Side-chain replacements in a minibinder against RsbW

The target is the anti-sigma B factor RsbW from an unclassified member of the Actinomycetota.

Target sequence: MDDYVKIDIPAKAEFVSLGRLALSGLLRSRGGYSEDALDDLKLALTEACSNSVRHAYDHDEGQVHLEFTVHSDRVTLLIRDEGGGFHEEDDDCPECRGFDGLHLAEGGMGMSIIRAVVDGFDLQKPNGGGTVLILTKHRDL

Starting binder sequence: DEVKKLVAEAEDMAKKAKTPEDRKELLKLVIEIFEAMKKSGDNNKEILRILRKLAFYALGIPD

Modelled complex:
């Protein structure tokens, strides 16, 4: 029996923590994921959302759409935005900074982190615009 | 063995980090170690835990 959570958050850095809390709560309540796996997923979610925040900086009303699906053997994170999508290039966006002037993704760094900590990675560019990132992590307990 | 040496260097960089530029350099090293471990299939749990903490620190993400 699959559990499913859908959350829409503003595309702003301060709201990414809400997505992390929801993911952690869902997986802790279901069981099957070690603290190491949860930390991997929180890191991946944070980087995925940060990419969406950077690409919505020209618009104050953008959203990031999160869907967490817990299957019997894995969890799938779907991160969707309607902005410009993922970039592996660096940029000079001031609103993309995560910690007092620290740039979180210089070119492909954010994507490299995501790929390093998840088991499945699928990036889609829908015809209507935006980006859909689908991440998979297998249960380890 | 070289991964453990690089991790020790990353930990030292984190202790000495004082500026946002220092944290950017730390993040670059952390990512390089993650990528090397993934390519080689190295799943050392203690090293991965250290790397995650360093990544969270460099990115300014609370634990």
């Amino acid at each position: 029996m699959d559990d499913y959570v859908k959350i829409d958050i503003p595309a702003k850095a301060e709201f990414v923590s809400l997505g992390r809390l929801a993911l952690s709560g869902l997986l802790r309540s279901r069981g099957g994921y070690s603290e190491d796996a949860l930390d991997d997923l929180k890191l991946a979610l944070t980087e995925a959302c940060s990419n969406s925040v950077r690409h919505a900086y020209d618009h104050d009303e953008g959203q990031v759409h999160l869907e967490f699906t817990v299957h019997s053997d894995r969890v799938t994170l779907l991160i969707r935005d309607e902005g410009g999508g993922f970039h592996e290039e660096d940029d000079d966006c001031p609103e993309c900074r995560g910690f007092d002037g620290l740039h979180l993704a210089e070119g492909g760094m954010g994507m490299s982190i995501i790929r390093a900590v998840v088991d499945g990675f699928d990036l889609q560019k829908p015809n209507g615009g935006g980006t859909v990132l689908i991440l998979t992590k297998h249960r380890d307990l | 063995d070289e991964v453990k040496k690089l991790v020790a260097e990353a930990e030292d960089m984190a202790k000495k980090a004082k500026t946002p530029e220092d944290r950017k350099e730390l993040l670059k090293l952390v990512i390089e170690i993650f990528e090397a471990m993934k390519k080689s299939g190295d799943n050392n749990k203690e090293i991965l835990r250290i790397l995650r903490k360093l990544a969270f620190y460099a990115l300014g993400i609370p634990d």

Every structure and binding outcome here is a computed prediction, and none has been measured.

Problem. The starting design is our first baseline. Its Phe34, on helix 2, rests against target Ala116 and Val117, and its Leu59, on helix 3, against target Glu47 and Leu104. Does Phe34→Met/Leu59→Tyr compromise predicted binding?

Solution. No, it's an improvement, and the variant becomes the baseline. Met34 only grazes the target, while Tyr59 lies against target Leu43, Thr46 and Glu47 and hydrogen-bonds to Glu47. A ring tipped with a hydroxyl plausibly suits this partly greasy, partly charged patch, though neither replacement can be credited alone.

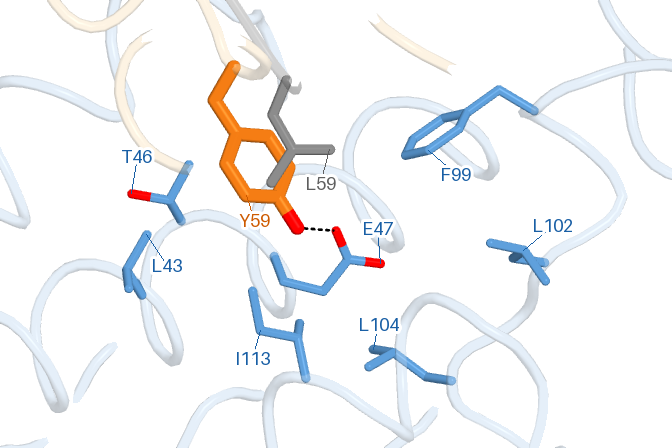
Leu59→Tyr, with the old side chain gray, the new one orange, and target residues including Leu43, Thr46 and Glu47 blue. These views use one predicted model apiece and draw its polar contacts as dashes; only those that persist from model to model count as bonds in the text.

Problem. Binder Lys24, on helix 2, has no lasting partner, while Tyr59 hydrogen-bonds to target Glu47. True or false: Lys24→Arg/Tyr59→Asn is predicted to bind less tightly than the baseline.

Solution. True, it binds less tightly in the prediction, and no reliable complex emerges. Asparagine is probably too short to stand in for tyrosine, but Arg24 may also contribute.

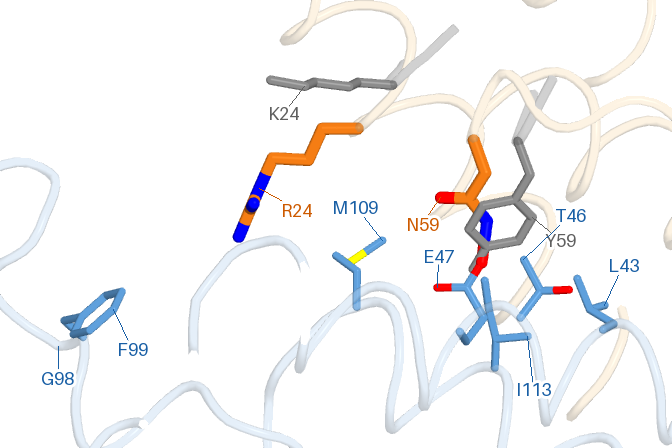
Lys24→Arg/Tyr59→Asn, with target Leu43, Glu47, Phe99 and Met109.

Problem. Binder Met34 skims target Ile113, Ala116 and Val117, and Ala55, on helix 3, sits against target Leu43. Which better describes Met34→Val/Ala55→Val: a stronger predicted binder than the baseline, or a weaker one?

Solution. A much weaker one, which cannot be placed on the target with confidence. Valine branches close to the backbone and favors helices less than either original residue, so both replacements could hurt.

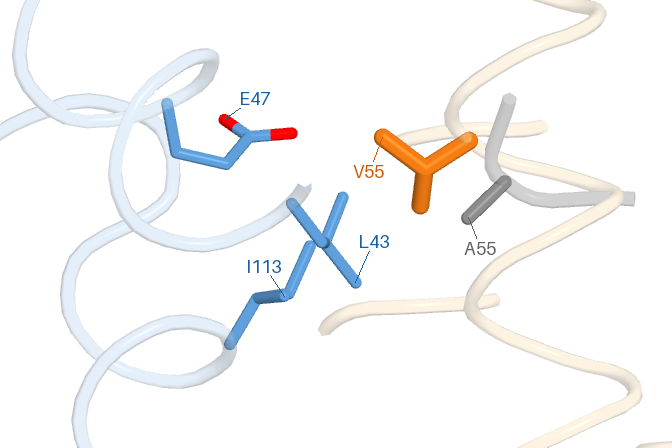
Ala55→Val, with target Leu43, Glu47 and Ile113.

Problem. Binder Glu25, on helix 2, makes no consistent contact with the target. Is Glu25→Arg an improvement over the baseline in predicted binding?

Solution. Yes, a large one, and it is carried forward. Arg25 finds no regular partner either. Elsewhere, binder Met34 settles against target Ala116 and binder Tyr59 reaches target Ile113, while contacts with target Met109 and Ser112 are lost from binder Lys28 and Glu35, respectively. Added positive charge may suit this acidic target, but the contacts do not explain so large a gain.

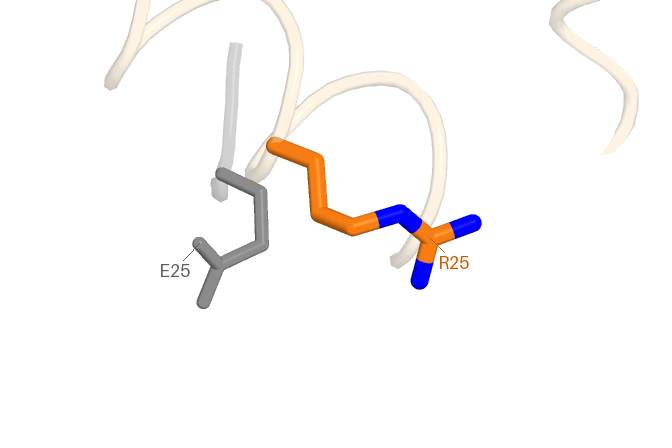
Glu25→Arg, with no target residue near enough to draw.

Problem. Binder Tyr59 now touches target Leu43, Thr46, Glu47 and Ile113, keeping its hydrogen bond. Does Tyr59→Gln compromise modelled binding relative to the baseline?

Solution. Yes, severely, and the binder's placement becomes uncertain. Glutamine can form hydrogen bonds but lacks a broad ring, which suggests that tyrosine's packing surface matters.

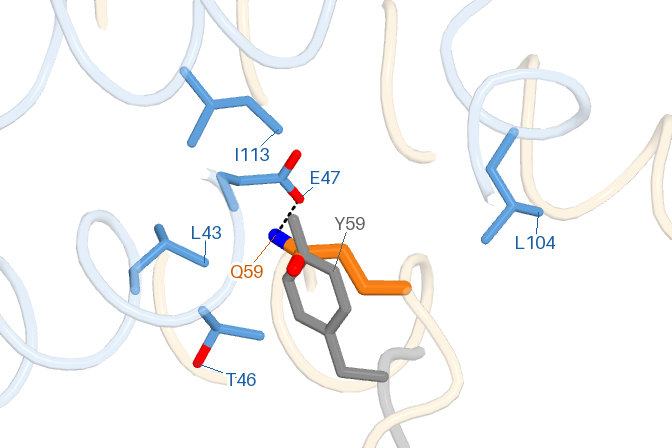
Tyr59→Gln, with target Leu43, Thr46, Glu47 and Ile113.

Problem. Binder Arg49, on helix 3, forms a salt bridge with target Asp36. True or false: Arg49→Val is expected to bind less tightly than the baseline.

Solution. True, far less tightly, with no dependable bound structure. Short, uncharged valine cannot pair with a carboxylate, so the missing salt bridge is a likely cause.

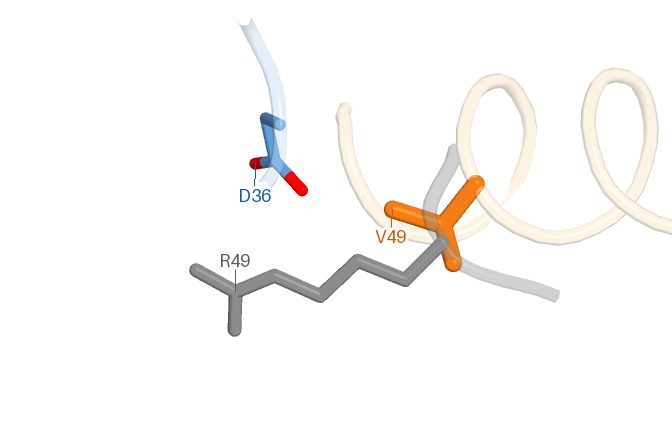
Arg49→Val, with target Asp36.

Problem. On helix 2, binder Met34 meets target Ile113 and Ala116, while Glu35 brushes target Gly110, Met111, Ser112 and Ala116. Is Met34→Gln/Glu35→Asp a stronger predicted binder than the baseline, or a weaker one?

Solution. A far weaker one, without a trustworthy complex to inspect. Glutamine may be too polar for its hydrophobic neighbors, and aspartate is a poor helix former, but this trial cannot separate the two effects.

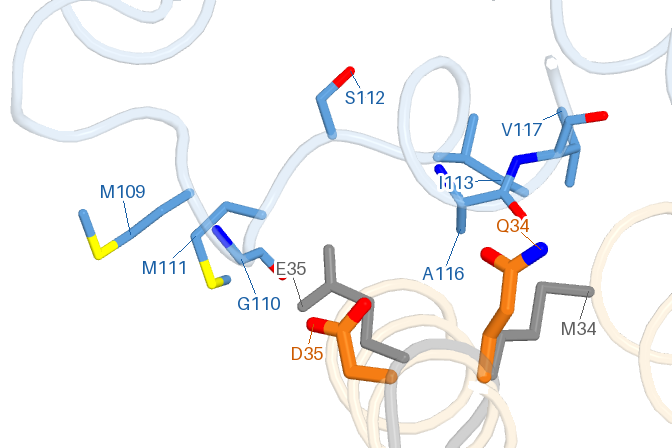
Met34→Gln/Glu35→Asp laid onto the earlier design's pose, with target Met111, Ser112, Ile113 and Ala116.

Problem. Binder Glu35 still makes only glancing contact around target Met111 and Ala116. Is Glu35→Leu an improvement over the baseline in computed binding?

Solution. Yes, an improvement, and it joins the baseline. Leu35 nestles against target Met111, Arg115 and Ala116, and binder Lys38 also gains contact with that alanine. This largely nonpolar surface seems to suit a hydrocarbon side chain better than a carboxylate, which is costly to take out of water.

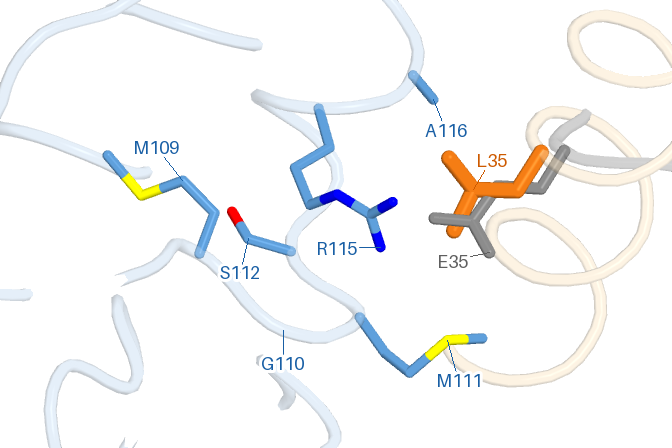
Glu35→Leu, with target Met111, Arg115 and Ala116.

Problem. On helix 2, binder Lys28 lies near the similarly charged target Arg97, and Ile31 presses against target Met111, Ser112 and Ile113. Does Lys28→Gln/Ile31→Leu compromise predicted binding?

Solution. Yes, greatly. The binder shifts, Gln28 meets target Met109, and Leu31 keeps only target Ser112 and Ile113. Binder Leu35 loses target Met111 and Arg115. Helix 2 appears to be unseated, by either replacement or both.

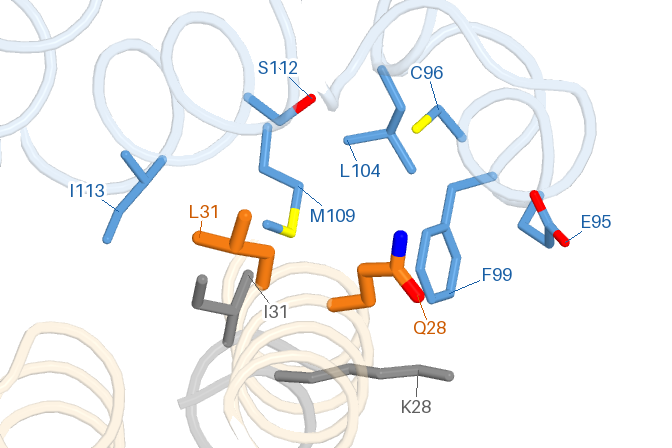
Lys28→Gln/Ile31→Leu, with target Met109, Ser112 and Ile113.

Problem. Binder Ala55 holds its methyl group against target Leu43. True or false: Ala55→Val alone is predicted to bind less tightly than the baseline.

Solution. True, by a wide margin. Val55 loses target Leu43 and merely grazes Ile113, and the binder moves, pulling its Leu35 off target Met111 and Arg115. There is probably too little room here for two extra methyl groups.

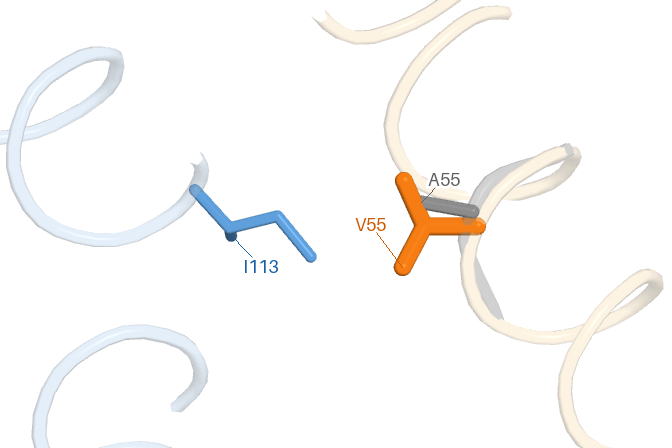
Ala55→Val, with the old binder laid onto the new pose and target Ile113 drawn.

Problem. Binder Lys28 keeps a positive charge close to target Arg97. Which better describes Lys28→His: a stronger modelled binder than the baseline, or a weaker one?

Solution. A much weaker one. His28 contacts target Met109, while binder Met34 loses target Ile113 and Ala116, and binder Leu35 loses target Met111. Mostly neutral histidine should ease the repulsion, but the lost packing apparently outweighs any such benefit.

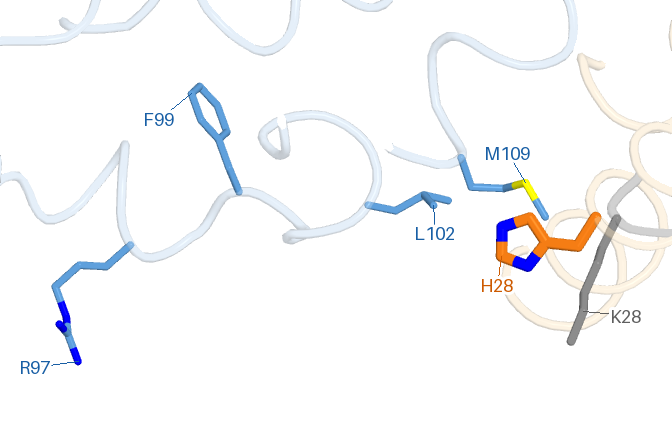
Lys28→His, with target Arg97, Phe99, Leu102 and Met109.

Problem. Binder Lys24 has no persistent contact with the target. Is Lys24→Arg alone an improvement over the baseline in predicted binding?

Solution. No, it's a long step backward. Arg24 brushes target Phe99 and Met109, while binder Met34 loses target Ile113, and binder Leu35 loses target Met111 and Arg115. The charge is unchanged, so the rearranged packing along helix 2 is the likelier cause.

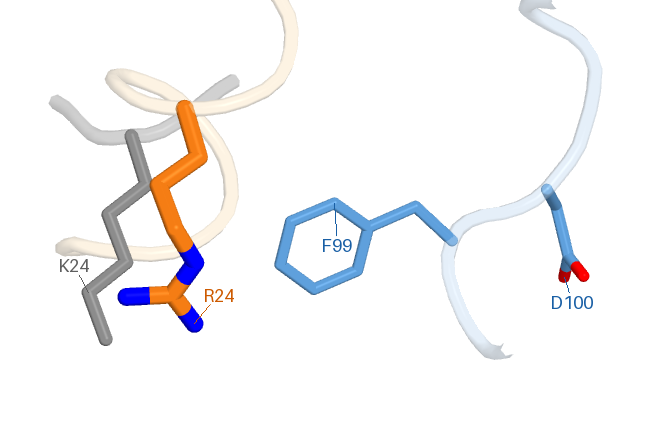
Lys24→Arg, with target Phe99 and Asp100.

Problem. Binder Glu32 leans on target Met111, one helical turn from binder Lys28, which lies near target Arg97. Is Lys28→His/Glu32→Met a stronger predicted binder than the baseline, or a weaker one?

Solution. A far weaker one. The binder repositions, with His28 against target Cys93 and Met109, and Met32 against target Cys96, Phe99 and Leu102. These new contacts seem not to repay the packing lost at binder Met34 and Leu35.

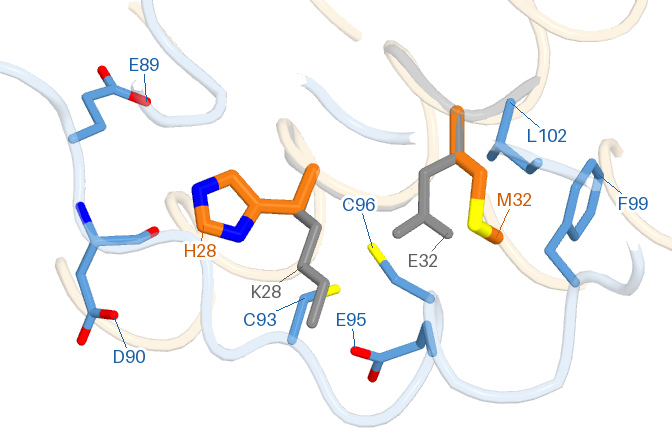
Lys28→His/Glu32→Met, with the old binder laid onto the new pose, and target Cys93, Cys96, Phe99 and Leu102.

Problem. Binder Ile33, on helix 2, has no regular target partner, while Tyr59 touches target Leu43, Thr46 and Ile113 and hydrogen-bonds to Glu47. True or false: Ile33→Thr/Tyr59→Gln is expected to bind less tightly than the baseline.

Solution. True, much less tightly. Thr33 stays out of the interface, and Gln59 keeps only the hydrogen bond as the binder shifts. The missing ring is a likely cause, though threonine might also unsettle the binder's fold.

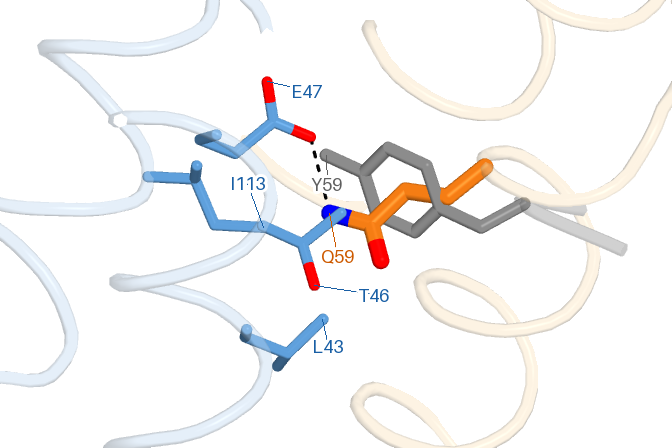
Tyr59→Gln, with target Leu43, Thr46, Glu47 and Ile113.

Problem. Now take binder Tyr59, with those same partners, and leave Ile33 in place. Does Tyr59→Gln compromise computed binding relative to the present baseline?

Solution. Yes, heavily. Gln59 again hydrogen-bonds to target Glu47 but gives up Leu43, Thr46 and Ile113, and the binder moves. The hydrogen bond appears insufficient without the ring's packing.

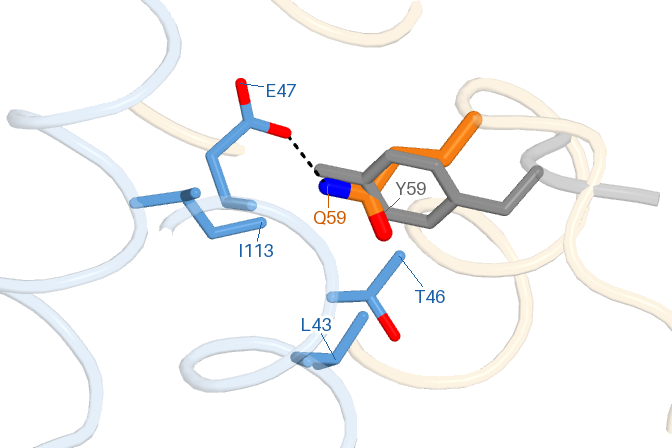
Tyr59→Gln, with target Leu43, Thr46, Glu47 and Ile113.

Problem. Binder Glu9, on helix 1, makes no sustained contact with the target. Is Glu9→Lys an improvement over the baseline in predicted binding?

Solution. No, it's about on par, and the baseline stays. Lys9 finds no partner either, which suggests that added positive charge does not help everywhere.

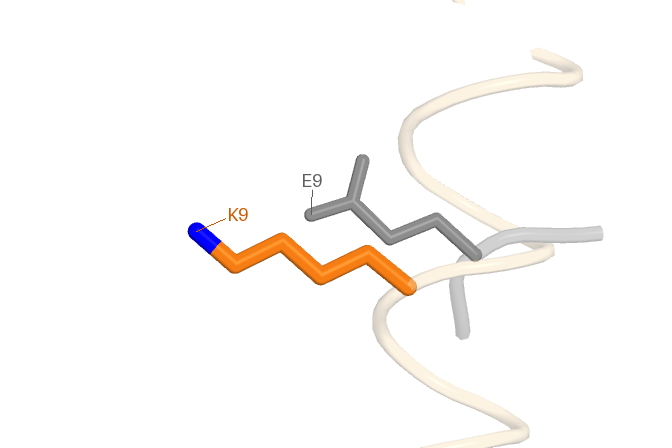
Glu9→Lys, with no target residue near enough to draw.

Problem. Binder Lys28 neighbors target Arg97, and binder Ile31 covers target Met111, Ser112 and Ile113. Does Lys28→Tyr/Ile31→Gly compromise modelled binding?

Solution. Yes, it does. The binder shifts, Tyr28 lies against target Met109, and Gly31 scarcely reaches target Ser112 and Ile113. Glycine offers no side chain and tends to loosen helices, yet the contacts do not explain why this pair costs less than the other variants at position 28.

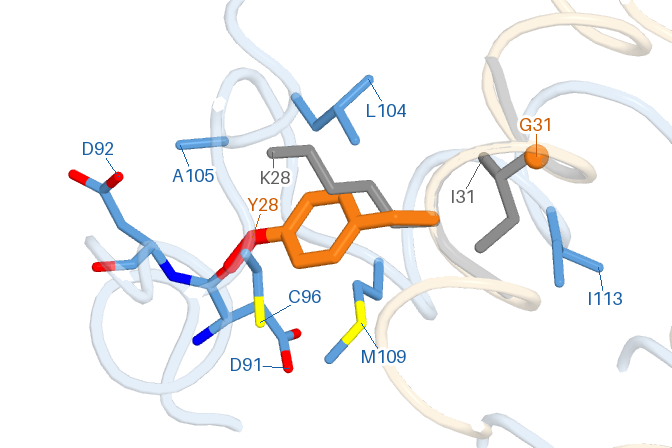
Lys28→Tyr/Ile31→Gly, with the old binder laid onto the new pose, and target Leu104, Met109 and Ile113.

Problem. Binder Glu32 rests against target Met111. True or false: Glu32→Met alone is predicted to bind less tightly than the baseline.

Solution. True, far less tightly. Met32 meets target Phe99 instead, and the displaced binder loses packing at its Met34 and Leu35. A new hydrophobic side chain may draw helix 2 toward a less favorable position.

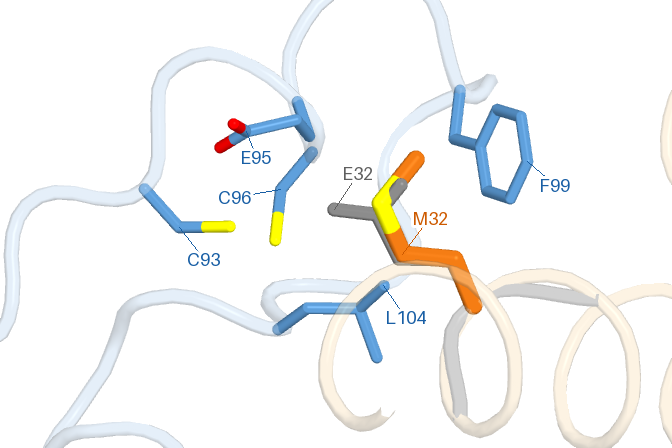
Glu32→Met, with the old binder laid onto the new pose, and target Cys96, Phe99 and Leu104.

The best design overall carries Glu25→Arg/Phe34→Met/Glu35→Leu/Leu59→Tyr. It is predicted to bind far better than the start, with a confidently modelled interface.

Final sequence: DEVKKLVAEAEDMAKKAKTPEDRKRLLKLVIEIMLAMKKSGDNNKEILRILRKLAFYAYGIPD

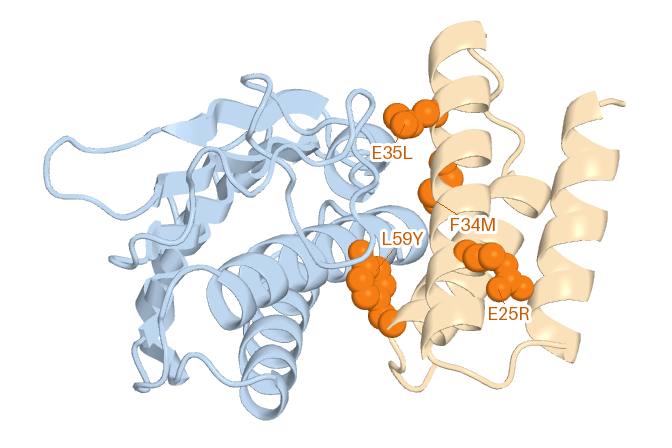
The final complex, with the target pale blue, the binder pale orange, and side chains that differ from the start as orange spheres.

On binder helix 3, the predictions favor positive charge at Arg49 and Arg52, which both form salt bridges to target Asp36, the latter also to Asp40. They favor a small Ala55 against target Leu43, and Tyr59, which combines ring packing with a hydrogen bond to target Glu47. Binder Phe56 covers target Asp39, Lys42 and Leu43, and binder Ile61, just past the helix, meets target Arg20 and Thr46. These two, like Arg52, are never varied.

On helix 2, they favor hydrophobic Ile31, Met34 and Leu35 against the target stretch from Met111 to Val117, while the untested binder Lys38 hydrogen-bonds to the backbone of target Arg115 and Val118. Binder Arg25 is strongly favored despite having no steady partner.

The predictions argue against valine at binder positions 49 and 55, and against trading Tyr59 for a smaller amide. They also favor keeping binder Lys24, Lys28 and Glu32, since single replacements there gain contacts around target Phe99 or Met109 while giving up the packing of binder Met34 and Leu35.